The target is a pyridoxamine 5'-phosphate oxidase N-terminal domain-containing protein from Actinomycetes.

Target sequence: MEPLTPQARELLAGPNFAIVATTNADGSLQQTVVWAKERDGEIVFSSNTSRAKTRNLERDPNVSVLVIDRENGYRYSSIRGTARVEEAGANELIDELSHDYDGRPWPEEQPWKPRSTIVVTPARIIEH

Starting minibinder sequence: GEEERRRAIARELARRGDIVIDALRRFVDPSLSPQERREAVERIEENADRIREIAIAGNPEADRLADQLEVEGDKYWAIYQRRKAQ

In silico complex, binder last:
């Protein structure tokens, strides 16, 4: 188990996009782009219960998060860890991320898609 | 056995998927009362939640259906938002 490095914390503190890789039911990989930030040594990003990445992580919690410096694509932190899904505080998180990345509150969403927070505990970090 | 279980799950997925699509279509119907619209949401949630449970258990057909219904949900939400803004 490796804690987040100074570079990973720096990249997560800015509005850099994160690429999240999860494992589909058939063993293939899915990647999506998310807004992410650090919370108490862990990585948090927003999703909802219906999304494929959330279903994947409930089935197999192994996750990879790649955070790339938006101003220098050669600078990145590749973080492998395990994920858990949280419901409490999830609406607050997506609103925080929306302000951090877009400077505006998160808009009204479909009422049948409750928000969830994905929390990643880092285990191994590879950086450039 | 196994084949009967697989067929039962496939029938359930088809039924619940149809219910979700029907409820999405009703949700955007401008003639619905607020209570009827809430009922449509509840039908979407209940049936989508069951499909999600089957998908998490490893059923690939349910996983594909969940993806399809997310796309449909996005489409009907856009219709609803457009009508509400008018």
């Amino acid at each position: 188990m490796e804690p987040l490095t100074p570079q990973a914390r720096e990249l997560l503190a800015g509005p850099n996009f994160a690429i999240v890789a999860t494992t589909n039911a058939d063993g293939s990989l899915q990647q999506t782009v998310v807004w992410a930030k650090e919370r108490d040594g862990e990585i948090v990003f927003s999703s909802n219960t219906s999304r494929a990445k959330t279903r994947n992580l409930e089935r197999d919690p192994n996750v990879s998060v790649l955070v790339i410096d938006r101003e220098n694509g050669y600078r990145y932190s590749s973080i492998r860890g395990t994920a858990r899904v949280e419901e409490a505080g999830a609406n607050e998180l997506i609103d925080e991320l929306s302000h951090d990345y877009d400077g505006r509150p998160w808009p009204e969403e479909q009422p049948w898609k409750p928000r969830s927070t994905i929390v990643v505990t880092p285990a191994r970090i590879i950086e450039h | 056995g196994e084949e009967e279980r697989r067929r039962a799950i496939a029938r359930e997925l088809a039924r619940r998927g149809d219910i979700v699509i029907d409820a999405l279509r009703r949700f955007v119907d401008p003639s619905l009362s607020p209570q009827e619209r809430r009922e449509a949401v509840e039908r979407i949630e209940e049936n989508a939640d069951r499909i999600r449970e089957i998908a998490i258990a490893g059923n690939p057909e349910a996983d594909r259906l969940a993806d399809q219904l997310e796309v449909e949900g996005d489409k009907y939400w856009a219709i609803y938002q457009r009508r509400k803004a008018q």

All structures and outcomes here are computed predictions, and none has been confirmed by experiment.

The first variant of the binder is F27→Y/I44→P/A66→P. In the starting design, F27 rests against target P111 and W112, I44 against target W112, and A66 against target R55. The variant comes out far behind in the prediction, so the starting sequence remains the working design. No reliable binding arrangement emerges. Proline lacks the backbone NH that helices use for hydrogen bonding, so the swaps at 44 and 66 probably disturb the binder's second and third helices.

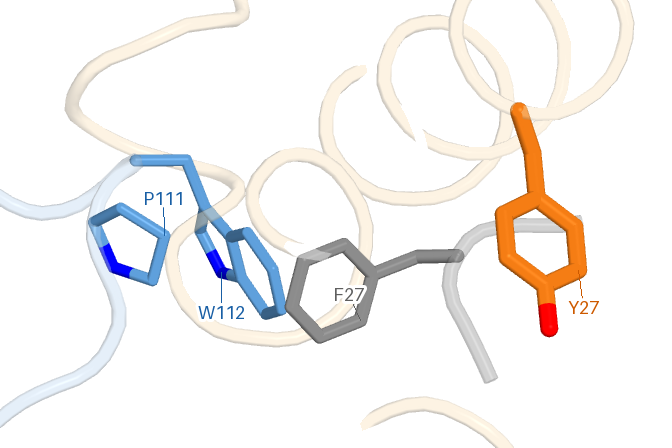
F27→Y beside target P111 and W112, overlaid on the earlier pose, with the old side chain gray, the new one orange and target residues blue. In every panel, a dashed line is a polar contact in that particular model; the discussion ignores those that don't recur across predictions.

In A55→E/G58→W/A66→K, binder A55 starts with a backbone hydrogen bond to target R59, loop residue G58 grazes target A25 and R59, and A66 meets target R55. Computed binding goes down sharply. The binder cannot be placed with confidence. Lysine beside a target arginine and a bulky ring replacing a loop glycine are both plausible liabilities.

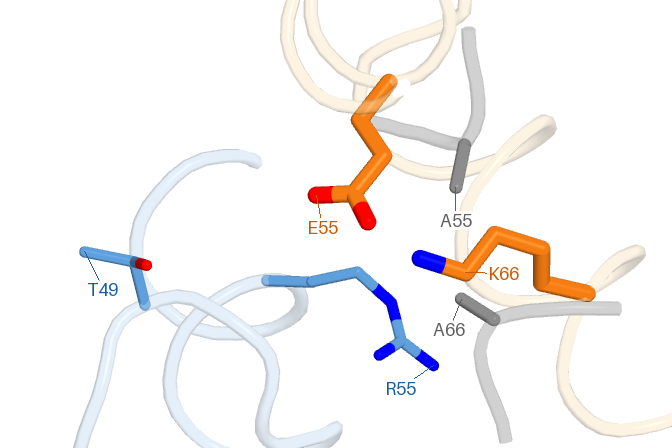
A55→E/A66→K overlaid on the earlier pose, with target T49 and R55.

R5→E/E45→R reverses charges at binder R5, which has no lasting target contact, and E45, which lies against target W112. This variant is predicted to bind much worse. The binder shifts: R45 meets target E108, R52 leaves target T49 and R55 for P114, and A55 loses its bond to target R59. The contacts do not reveal which swap drives the movement.

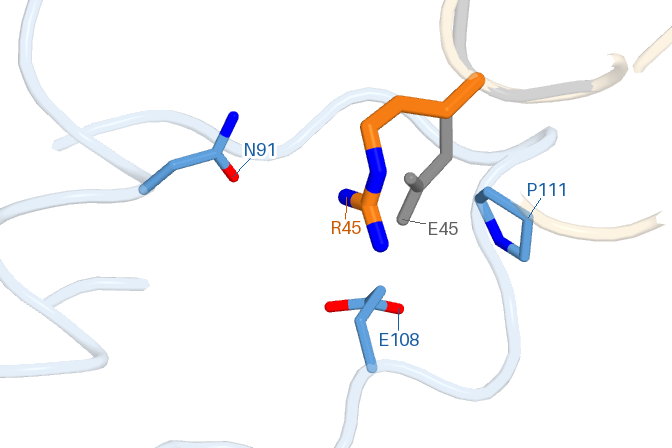
E45→R with target N91, E108 and P111, the old binder overlaid on the new pose.

V41→I/D67→Q/Q81→M alters binder V41, which touches target P111, D67, which forms a salt bridge with target R55, and Q81, which only brushes target E108. It underperforms badly in silico, and its placement is uncertain. Removing the negative charge facing target R55 may contribute, although that swap is not tested alone.

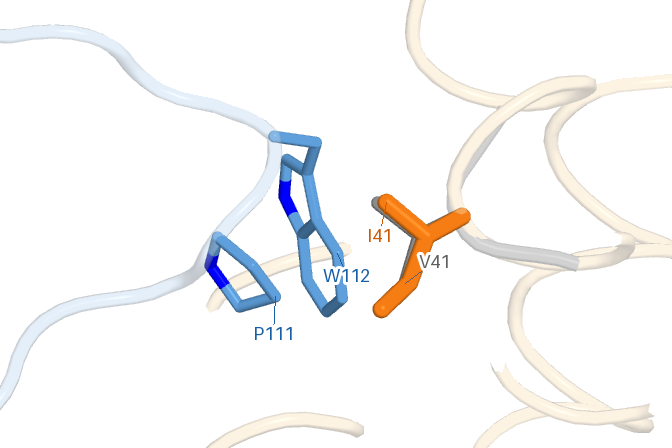
V41→I overlaid on the earlier pose, near target P111 and W112.

The next variant is R52→S/I56→D. Binder R52 lies along target T49 and R55 and pairs with E58, while binder I56 covers target R55 and E58 and makes a backbone hydrogen bond to R59. The pair is predicted to be very harmful. In a shifted pose, S52 hardly reaches target R55, and D56 gains a salt bridge to that arginine as binder D63 loses its own. The new charge pair seems a poor substitute for the packing of the larger side chains.

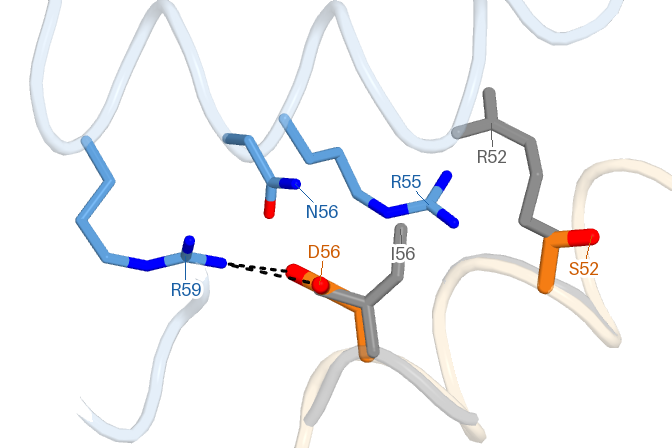
R52→S/I56→D with target R55, N56 and R59, the old binder overlaid on the new pose.

F27→N/V41→A changes binder residues that both sit against target P111, with F27 also reaching W112. Computed binding falls steeply, and no trustworthy pose is found. A small polar amide and a methyl group probably offer too little nonpolar surface for the target's proline and tryptophan rings.

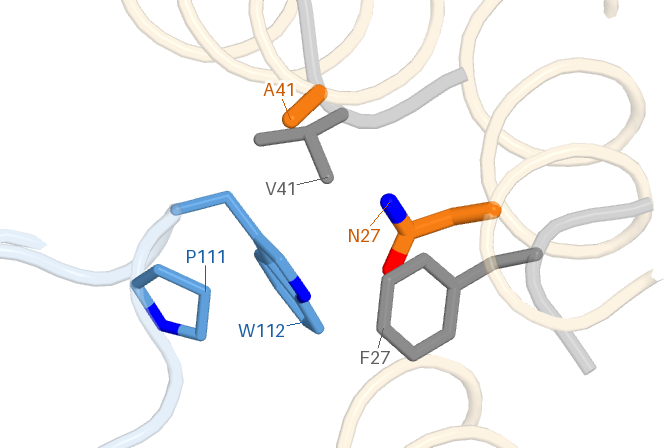
F27→N/V41→A beside target P111 and W112.

In W77→K/K84→D, the original binder W77 spans the target loop from E108 to P111, and K84 forms a salt bridge with target E108. The variant finishes far behind in the prediction. Its position on the target is unresolved, plausibly because a broad aromatic face is gone and an acid now replaces the partner of a target glutamate.

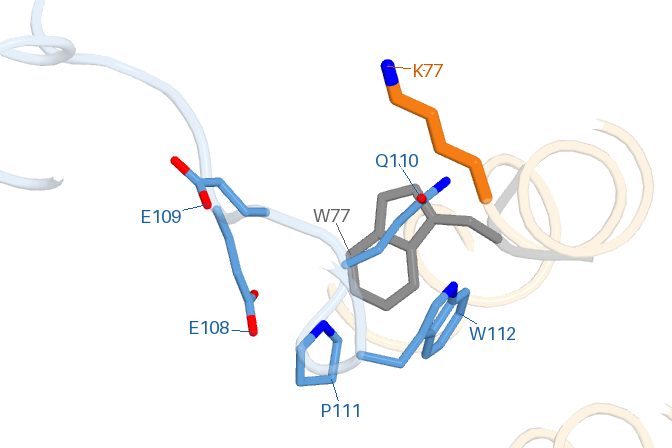
W77→K with target residues E108 through W112.

F27→Y/E45→F/I56→Y places new aromatic side chains where the binder touches target P111 and W112 (F27), W112 (E45), and R55, E58 and R59 (I56). It is predicted to bind far worse, leaving the starting sequence as the working design. There is no dependable pose to inspect, so crowding by the rings at 45 or 56 is only a possibility.

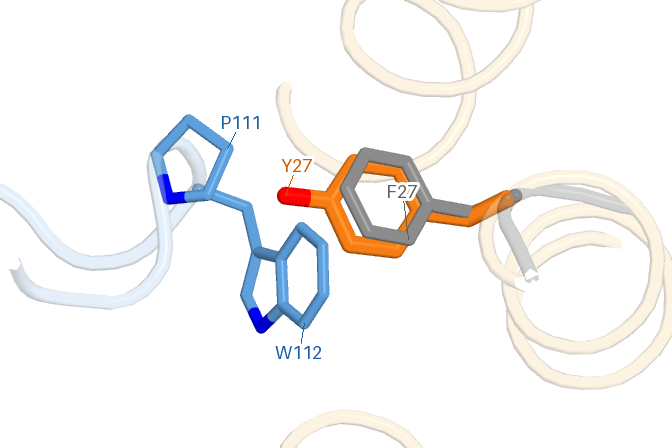
F27→Y overlaid on the earlier pose, next to target P111 and W112.

F27→Y/A48→L/A66→M combines the same tyrosine with swaps at binder A48, which has no consistent target contact, and A66, which touches target R55. The variant comes out ahead in the prediction and becomes the working design. Y27 stays against target P111 and W112, L48 lightly touches target S50 and W112, and M66 reaches target S50 as well as R55. The longer nonpolar side chains may fill space that the alanines leave open. The result also suggests that the other swaps account for the earlier setbacks involving Y27.

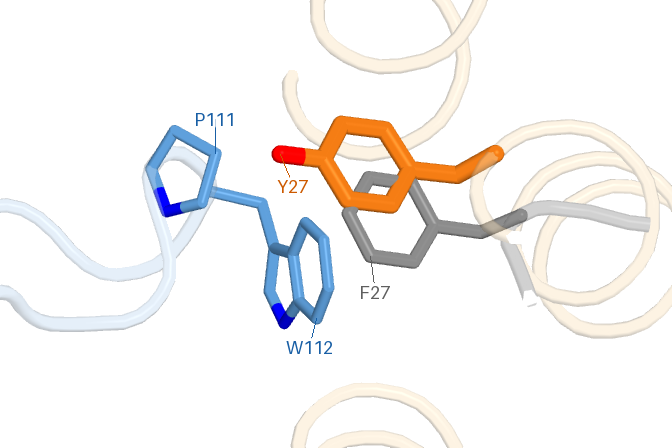
F27→Y with target P111 and W112.

V41→L/I44→L/W77→F exchanges hydrophobic binder residues facing target P111 (V41), W112 (I44) and E108 through P111 (W77). It underperforms the working design in silico. L41 touches both target P111 and W112, L44 keeps W112, and F77 retains target E108 through Q110 but trades P111 for W112. The smaller ring may cover the loop less well, or leucine may fit position 44 less closely.

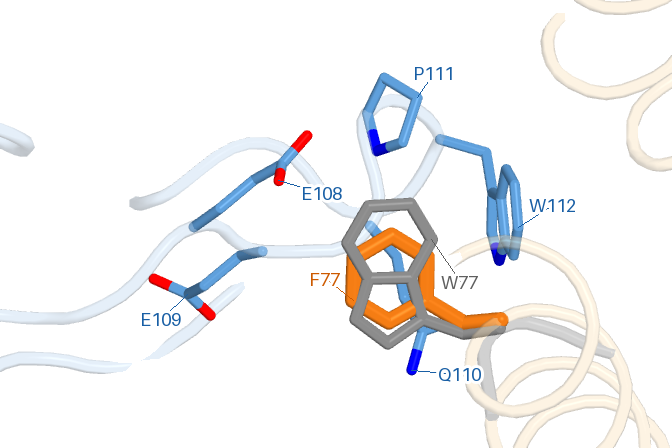
W77→F alongside target residues E108 through W112.

In D63→S/V71→A, binder D63 begins with salt bridges to target R55 and R59 and a backbone hydrogen bond to R55, whereas V71 has no regular target partner. Computed binding goes down. S63 only skims target R55, A71 still makes no steady contact, and binder A55 loses its bond to target R59. Serine is probably too short to engage these arginines.

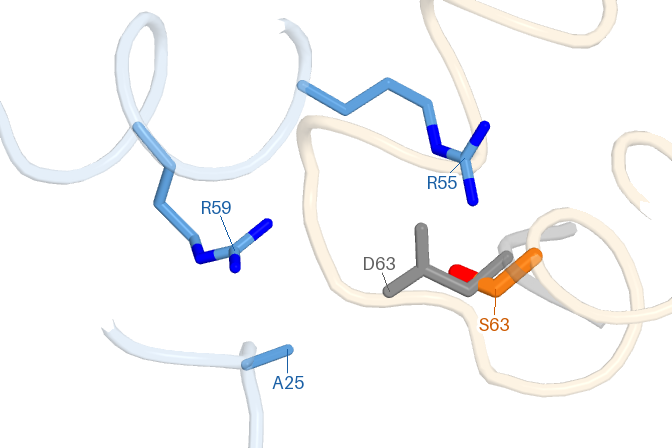
D63→S with target A25, R55 and R59.

E45→R/R52→N/M66→A replaces binder residues that lie against target W112 (E45), T49 and R55 (R52), and S50 and R55 (M66). Together the swaps are predicted to be harmless, but they bring no gain and are not kept. R45 touches target W112 and P114, N52 hydrogen bonds to target S50, and both N52 and A66 still meet target R55. The new contacts may offset the lost packing. Arginine at 45, earlier part of a shifted pose, appears tolerable in this setting.

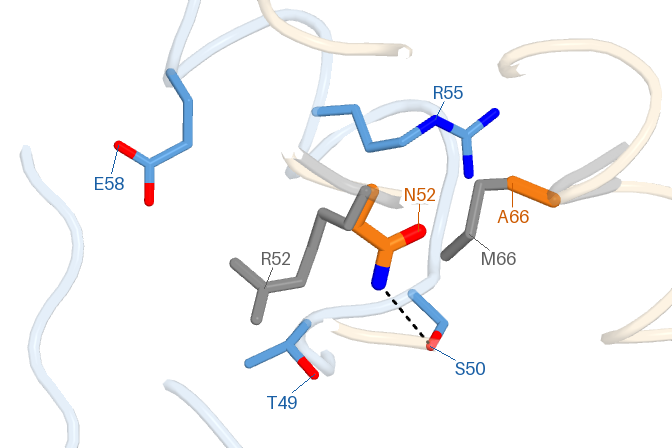
R52→N/M66→A with target T49, S50, R55 and E58.

E70→D/G73→S lies in the binder's third helix, where E70 forms salt bridges with target R51 and K113 and G73 scarcely contacts target Q110 and W112. The variant is predicted to bind better and is adopted as the working design. D70 keeps the salt bridge to target K113 and adds a backbone hydrogen bond with it. S73 hydrogen bonds to target Q110 and K113 and sits against W112. Binder V41 also gains target W112, while Y27 loses target P111 and M66 loses target S50. Short polar side chains seem to suit a close approach to this loop, and replacing glycine may also steady the helix.

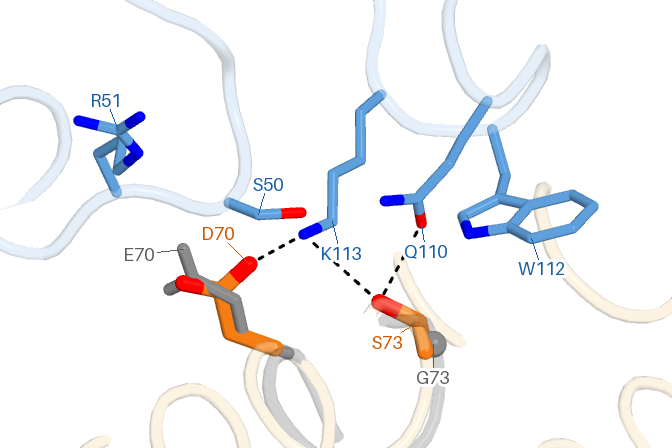
E70→D/G73→S among target S50, R51, Q110, W112 and K113.

I44→A/D70→E shortens a binder side chain resting on target W112 and restores glutamate where D70 holds target K113. It comes out behind in the prediction. A44 still touches target W112 and E70 pairs with target R51 and K113, but S73 loses its hydrogen bonds and I56 its backbone bond to target R59. Thinner cover of the tryptophan could be responsible, as could a longer acid altering the fit to the loop.

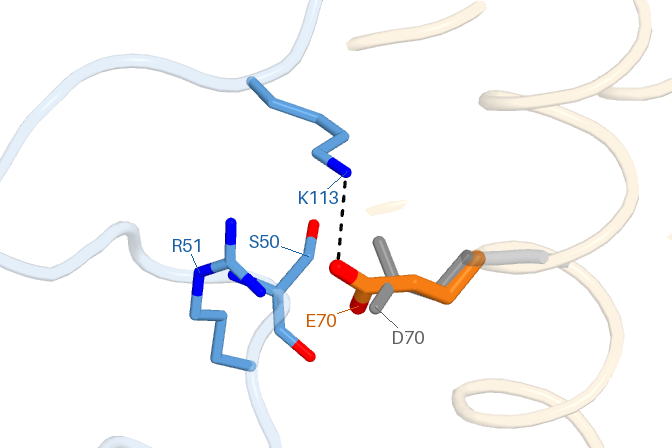
D70→E with target S50, R51 and K113.

In E45→K/L48→Q/D70→G, binder E45 and L48 both start against target W112, and D70 is bonded to target K113. Computed binding is essentially unchanged, and the working design stands. K45 keeps target W112, G70 has little contact with target K113, and S73 again loses its hydrogen bonds. However, Q48 hydrogen bonds to target S50 and the W112 backbone, and binder R52 gains bonds to target T49 and E58. These gains may balance the losses around position 70.

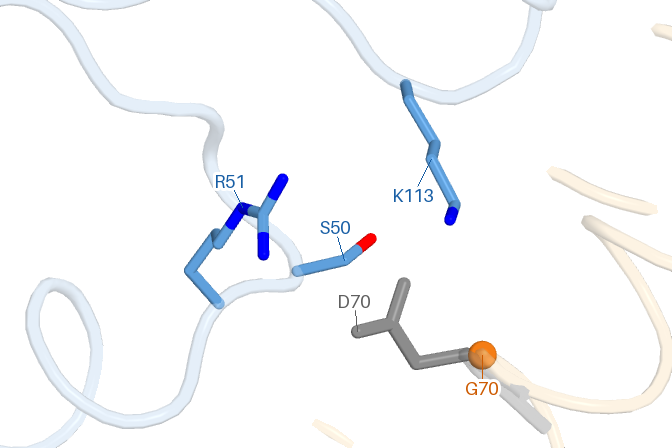
D70→G near target S50, R51 and K113.

I44→V/R52→H/S73→Y alters binder I44, against target W112, R52, against target T49 and R55, and S73, which touches target W112 and bonds to Q110 and K113. The variant underperforms by a wide margin in silico. V44 keeps target W112, and H52 meets target R55 and hydrogen bonds to E58. Y73 lies on target W112 and K113 without serine's hydrogen bonds, while binder V41, E45 and L48 all lose the tryptophan. The large ring likely wedges the target loop away from the binder's second helix.

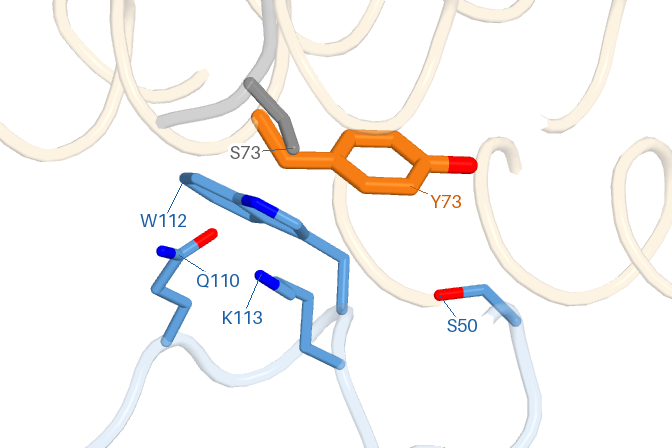
S73→Y with target S50, Q110, W112 and K113.

L24→I/V41→L/D63→N changes binder L24, which touches target W112, V41, which touches target P111 and W112, and D63, the partner of target R55 and R59. The combination is predicted to be helpful and is carried forward. I24 and L41 keep the same neighbors, and N63 hydrogen bonds to target R55 without the former salt bridges. Binder Y27 regains target P111 and R52 bonds to target T49 and E58, while binder E45 and A55 lose their contacts with target W112 and R59, respectively. A closer hydrophobic fit is a possible cause, though no swap is isolated. Set beside serine, asparagine suggests that reach matters more than charge at 63, and L41 now looks an unlikely cause of the earlier loss with L44 and F77.

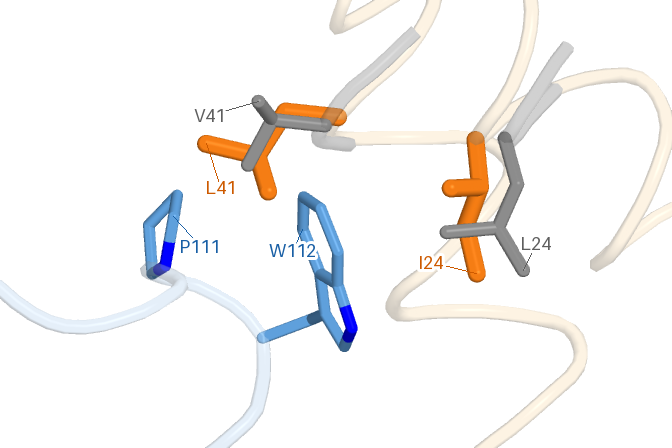
L24→I/V41→L beside target P111 and W112.

This working design is the best overall and is predicted to bind far better than the start. It carries L24→I/F27→Y/V41→L/A48→L/D63→N/A66→M/E70→D/G73→S, and its interface is modelled with confidence.

Final sequence: GEEERRRAIARELARRGDIVIDAIRRYVDPSLSPQERREALERIEENLDRIREIAIAGNPEANRLMDQLDVESDKYWAIYQRRKAQ

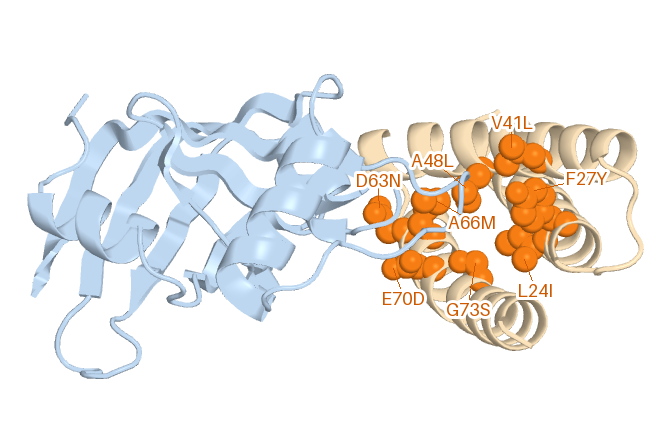
The whole final complex, with the target pale blue, the binder pale orange and side chains that differ from the start as orange spheres.

The predictions favor a binder that surrounds target P111 and W112 with hydrophobic side chains, here I24, Y27, L41, I44 and L48, and lays the broad ring of W77 along the target loop from E108 to W112. Short polar residues at binder 70 and 73 suit the loop's Q110 and K113, supported by an acid at 74 and by a lysine at 84 facing target E108. Around target R55, the favored binder offers nonpolar packing at 56 and 66, an acid at 67, a hydrogen bonding group longer than serine at 63, and a polar residue at 52 that can also pack against the arginine. Binder position 45 can accept either charge in some settings.

The predictions disfavor variants with proline in the contacting helices, a bulky ring at 73, aspartate or tyrosine at 56, lysine at 66, or reduced hydrophobic bulk at 27, 41, 44 and 77. Because every variant combines swaps, these preferences for individual positions remain inferences.